User: A phenylalanine sits on a strand near the N-terminus of this target, the ligand-binding protein SH3 from Eubacteriales. How does the starting minibinder meet it?

Target, possibly one domain of the protein: MQNFYTVIQQYEDSNPDPIILNTGDVVQLGEEYKEDAAWPNWIRCISKKTGKSGWTPLQILQINGETAVATTNYTAKEMTVTVGDVVTGHHELNGWLWCVRASDKQNGWVPKNCLKLIE

Starting binder: NNLGNIKIEKNVLGYLIALVYLLMRLAKRVEKGDEEAKEKYKRKEKEFIELVKKVAKDNGVTFDEALMKVLLKAKEAFAFVDPFDQ

The two are predicted to dock like this:
């Protein structure tokens, strides 16, 4: 059973055409944010199947040189939330939580620092 | 269709759904003898009931009709399909 959170800080979706990966998809690797501690586990990927690009967690990639294979389904899709929204949390990666809004079932990544656990 | 006419503000609806799930989880802890859960259950149950009463009053419906709407919405939340499991 999933945990519920209330949104305590608004977040606006900044990713209008997010990368979507299925397990086994091959990506071309791009720039990694090694110099910025805020983004230490993200790498730019380009899906060879779709041509879409986006920031992808290193944890879900099997890297082989300049390419990688997705080890799970993933999307960089974000969700716009406003203060007082209630969401369920499902997966956490690198300070982001994959959420579903209880009122309308919209979904996407939300920064965890925008959320407070309902307990 | 009386249930279709019941309006609940999105933040209130979301919170009511969360309370249904929290109460179910607390009830399991109470069955196991958790005294902290017992007191929390009483507080959250009172809060849930008062919010459902307000929904009923605001919509001109009975408590049971408002409760049924909330429980239906909470059941729909279980129908979520996680794209990461596909």
């Amino acid at each position: 059973m999933q945990n519920f959170y209330t949104v305590i800080q608004q977040y606006e979706d900044s990713n209008p055409d997010p990368i979507i990966l299925n397990t086994g998809d091959v990506v071309q690797l791009g720039e990694e944010y090694k110099e910025d501690a805020a983004w230490p586990n993200w790498i730019r990927c380009i899906s060879k199947k779709t041509g879409k690009s986006g920031w992808t967690p290193l944890q879900i990639l099997q890297i082989n040189g300049e390419t990688a294979v997705a080890t799970t389904n993933y999307t960089a899709k974000e969700m716009t939330v406003t203060v007082g929204d209630v969401v369920t949390g499902h997966h956490e990666l690198n300070g982001w939580l994959w959420c579903v809004r209880a009122s309308d079932k919209q979904n996407g990544w939300v920064p965890k620092n925008c959320l407070k656990l309902i307990e | 269709n009386n249930l279709g006419n019941i309006k609940i503000e999105k933040n209130v609806l979301g919170y009511l759904i969360a309370l249904v799930y929290l109460l179910m989880r607390l009830a399991k802890r109470v069955e196991k003898g958790d005294e902290e859960a017992k007191e929390k259950y009483k507080r959250k149950e009172k809060e849930f009931i008062e919010l459902v009463k307000k929904v009923a009053k605001d919509n001109g419906v009975t408590f049971d009709e408002a409760l049924m709407k909330v429980l239906l919405k909470a059941k729909e939340a279980f129908a979520f399909v996680d794209p990461f499991d596909q």

Model: That residue is the target's F4, and I17, A18 and Y21 of the binder's first helix lie against it. Binder K10 forms a salt bridge with target D85, while the binder's C-terminal loop reaches target H90, H91, W98 and V100. Every structure and binding outcome here comes from computational prediction, with nothing measured.

User: What does G14I do in the first helix?

Model: It is predicted to be severely damaging. Glycine only grazes target V86 and A102, and with isoleucine the binder cannot be placed reliably. A branched side chain probably has no room where the helix passes the target. The starting design remains the parent sequence.

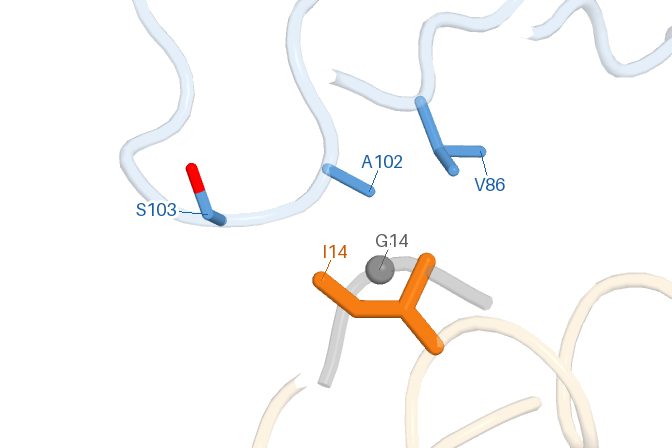
G14I beside target V86, A102 and S103, with the old side chain gray, the new one orange and target residues blue. In every panel, a dashed line is a polar contact in that particular model; the description keeps to bonds found in a majority of the models.

User: And F80Y, in the C-terminal loop?

Model: This design is a better predicted binder and becomes the parent sequence. Tyrosine keeps the ring's contacts with target H90 and V100 and adds a hydrogen bond to W98. Its hydroxyl plausibly suits a patch that mixes nonpolar surface with polar groups.

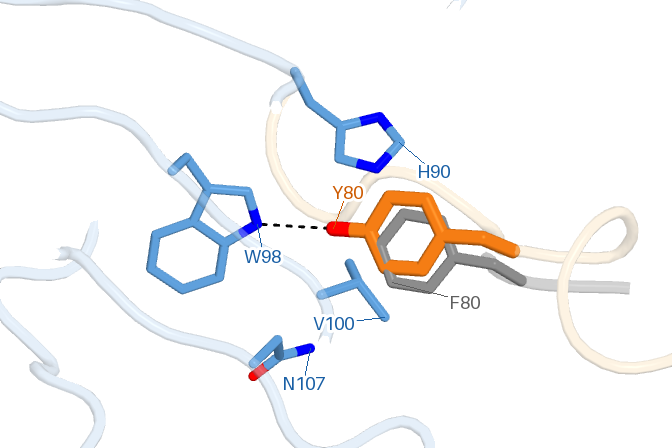
F80Y among target H90, W98, V100 and N107.

User: What about Y80A at the same position?

Model: The swap is predicted to be damaging, so tyrosine stays. Alanine still touches target V100 but loses H90 and the bond to W98, and binder F84 stops packing against target N73. A methyl group seems too small to span this patch.

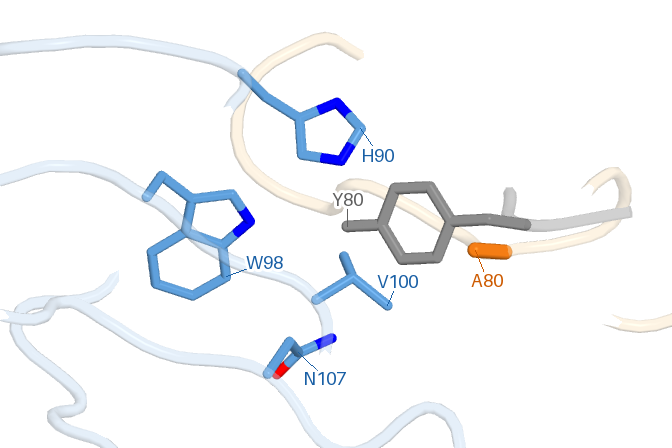
Y80A with target H90, W98, V100 and N107.

User: How does L13T fare in the first helix?

Model: It gives a poorer predicted binder and is dropped. Leucine rests against target S103, whereas threonine makes no lasting contact. Elsewhere, binder K10, K40 and E76 gain contacts, while binder Y21 loses a hydrogen bond to the backbone of target Q2. Threonine's shorter reach and weaker preference for helices may both matter.

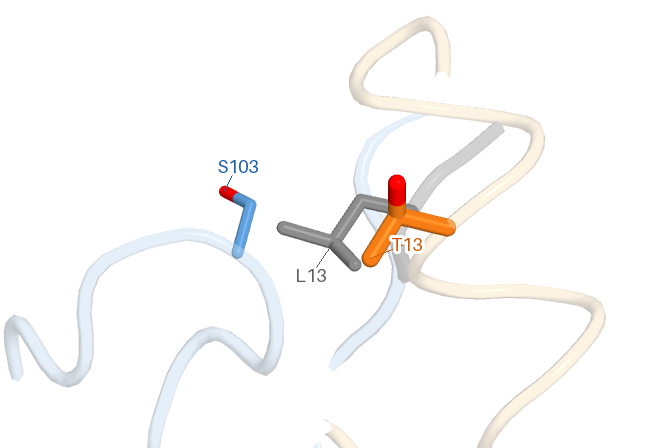
L13T next to target S103.

User: What happens with F84Q in the loop?

Model: That is predicted to be damaging, and phenylalanine is kept. The ring nestles among target N73, Y74, H91, W98 and W109, and the residue's backbone hydrogen-bonds to target T72. Glutamine retains only H91, suggesting that a polar amide is a poor match for this largely aromatic surface.

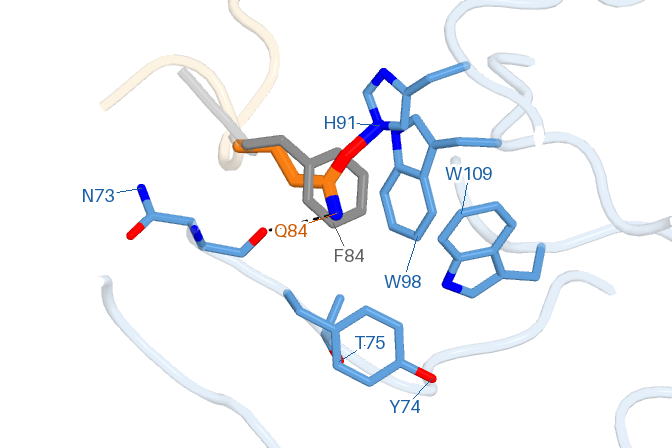
F84Q amid target N73, Y74, H91, W98 and W109.

User: What about A18V in the first helix?

Model: The design is a far poorer predicted binder, so the parent sequence keeps alanine. Alanine rests on target F4, and with valine no dependable binding position emerges. The helix probably lies too close to that ring to admit a branched side chain.

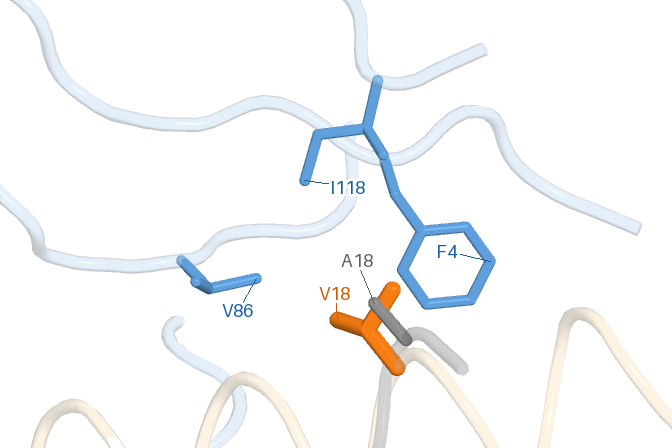
A18V near target F4, V86 and I118.

User: And A77V, in the third helix?

Model: The swap is predicted to be advantageous and joins Y80 in the parent sequence. Alanine scarcely reaches target A102, while valine sits against both A102 and F4. The added carbons likely fill spare space over this hydrophobic patch.

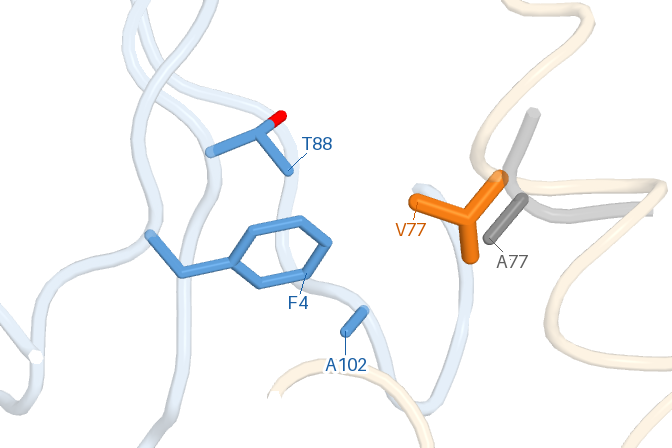
A77V facing target F4, T88 and A102.

User: What does I17Y do in the first helix?

Model: It makes a poorer predicted binder, so isoleucine stays. Both side chains touch target F4 and A102, so the contacts do not explain the difference. The larger, more polar tyrosine may fit less comfortably.

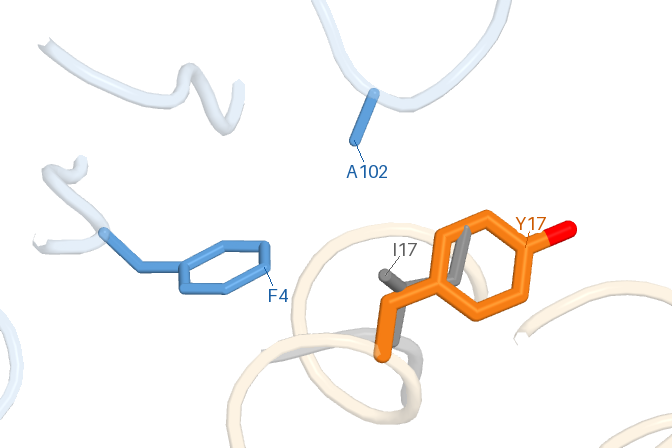
I17Y against target F4 and A102.

User: How about V77F?

Model: This is a better predicted binder, and F77 is carried forward. The ring keeps target F4 and A102 and extends to T88 and V100. From alanine through valine to phenylalanine, covering more of this mostly nonpolar surface appears to help.

Other contacts shift too. Binder Y80 gives up target H90 and its bond to W98, and now leans on target K105. Binder F78 leaves target F4, while binder D82 gains a hydrogen bond to target W98 and binder K44 gains one to the backbone of target E119.

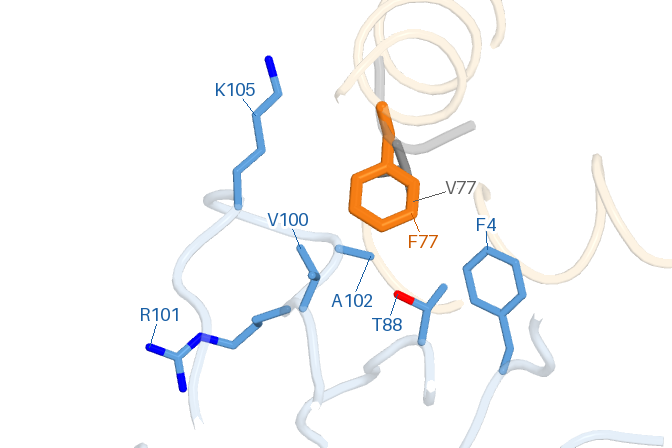
V77F with target F4, T88, V100 and A102.

User: What comes of Q86V, at the binder's C-terminus?

Model: It is predicted to be tolerated, with no real change, so the parent sequence keeps glutamine. Valine holds the contact with target H91 and adds T72. A chain end is often mobile, which may limit the value of extra packing.

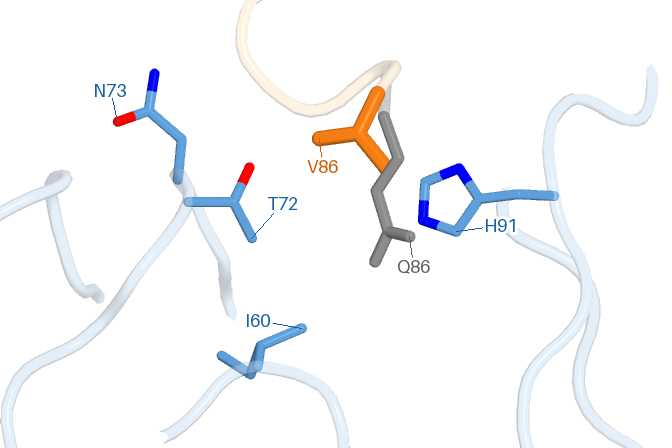
Q86V near target I60, T72, N73 and H91.

User: And K44Y, in the second helix?

Model: The design is neither a better nor a poorer predicted binder, and lysine stays. A hydrogen bond to the backbone of target E119 gives way to packing against that residue. Binder L22 loses touch with E119, and binder K10 gains a hydrogen bond to target T82. These exchanges may roughly cancel.

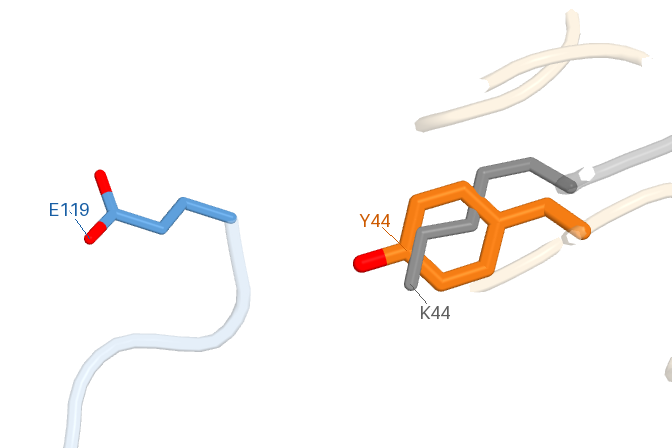
K44Y beside target E119.

User: What about N11K in the first helix?

Model: This swap is predicted to be tolerated, without a gain, and is not adopted. Asparagine touches target G84. Lysine keeps that contact, reaches target D85, and hydrogen-bonds to target T82 and the backbone of V83. Binder K10 also gains target S103, while binder Q86 loses target H91. The new polar bonds may do little more than replace bonds to water.

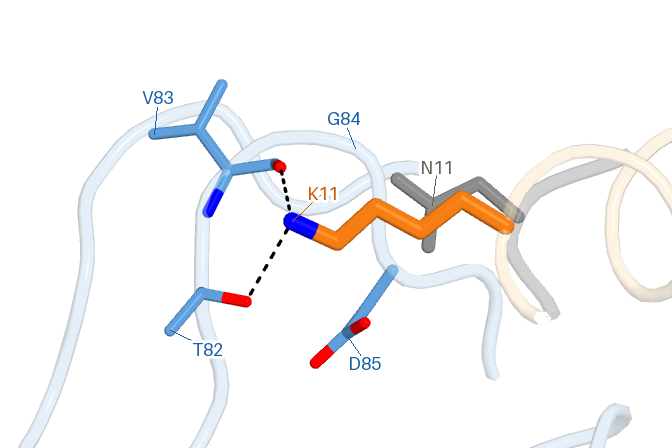
N11K alongside target T82, V83, G84 and D85.

User: How does E76Q fare in the third helix?

Model: It is predicted to be neutral, leaving the parent sequence as it is. Glutamate and glutamine both merely brush target K105, so the negative charge apparently contributes little.

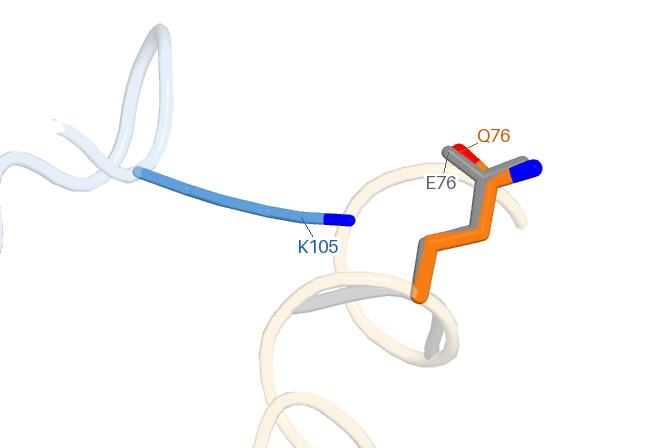
E76Q near target K105.

User: And K40R, in the second helix?

Model: The result is a comparable predicted binder, and lysine is retained. Lysine lies against target E119, which arginine hardly meets, and binder Y21 loses its hydrogen bond to the backbone of target Q2. Neither contact seems decisive here.

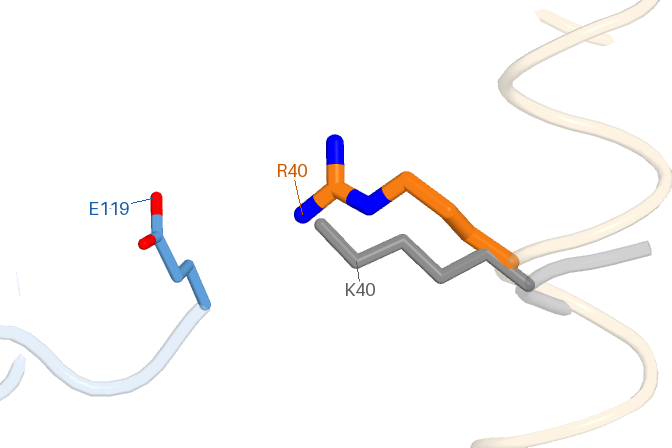
K40R next to target E119.

User: What does F84M do in the loop?

Model: It is predicted to be tolerated, about level with the parent sequence, which keeps F84. In that sequence the ring touches target I20, N73, Y74, T75 and W98. Methionine retains only W98 but hydrogen-bonds through its backbone to target H91. Binder D85 also bonds to H91, as binder Q86 loses contact with it. Methionine's hydrophobic character may explain why it fares differently from glutamine, although the two swaps are made in different parent sequences.

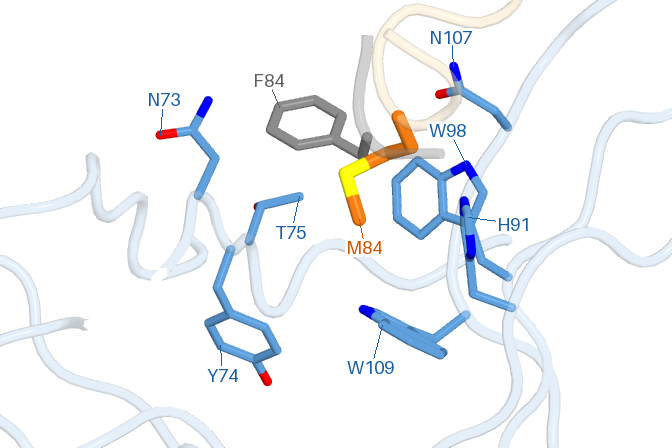
F84M among target N73, Y74, T75, H91 and W98.

User: What happens with E76Y?

Model: That swap is predicted to be damaging, so glutamate stays. A glancing contact with target K105 becomes a hydrogen bond from the tyrosine's backbone, and binder K10 gains one to target T82. These contacts do not account for the decline. Since glutamine is tolerated, the ring's bulk is a likelier cause than the lost charge.

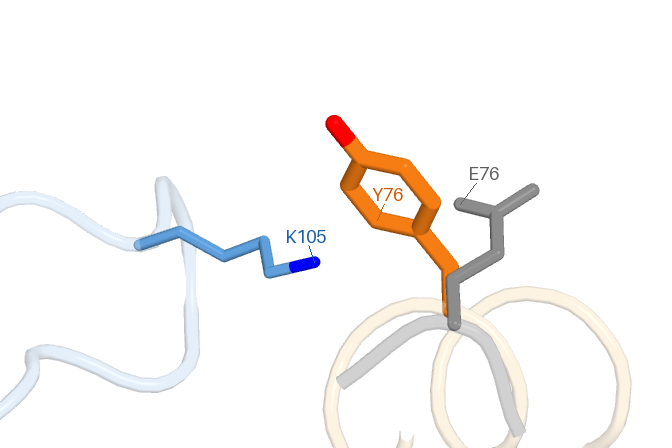
E76Y beside target K105.

User: Which design is best overall, and what does this target want from a binder?

Model: The best design carries F80Y and A77F, the latter reached through valine, and is a far better predicted binder than the start, with a confidently modelled interface.

Its sequence: NNLGNIKIEKNVLGYLIALVYLLMRLAKRVEKGDEEAKEKYKRKEKEFIELVKKVAKDNGVTFDEALMKVLLKAKEFFAYVDPFDQ

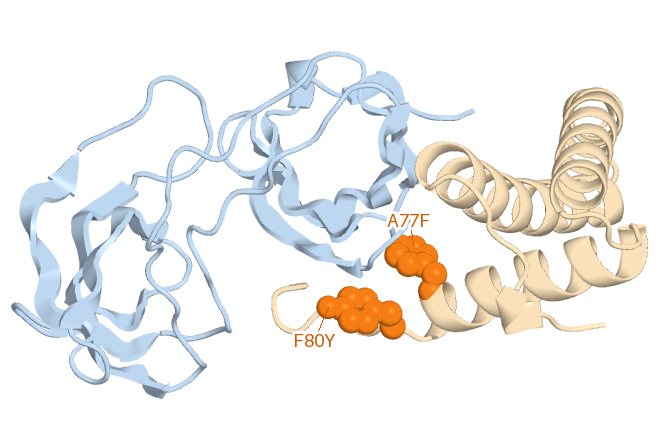
The whole final complex, with the target pale blue, the binder pale orange and the side chains that differ from the start as orange spheres.

The predictions favor hydrophobic cover over target F4, T88, V100 and A102. On the binder, that means a large nonpolar side chain at 77, with phenylalanine the best tried, along with isoleucine at 17 and, against neighboring target S103, leucine at 13. Positions 14 and 18 appear to need small residues, presumably so that the first helix can lie close to the target. In the loop, the predictions favor tyrosine at 80 and a hydrophobic residue at 84, either phenylalanine or methionine, against target W98.

Binder positions 11, 40, 44 and 86 accept the swaps tried, but extra contacts there bring no predicted gain. The models argue most strongly against branched side chains at 14 and 18, and also against tyrosine at 17 or 76, threonine at 13, alanine at 80 and glutamine at 84.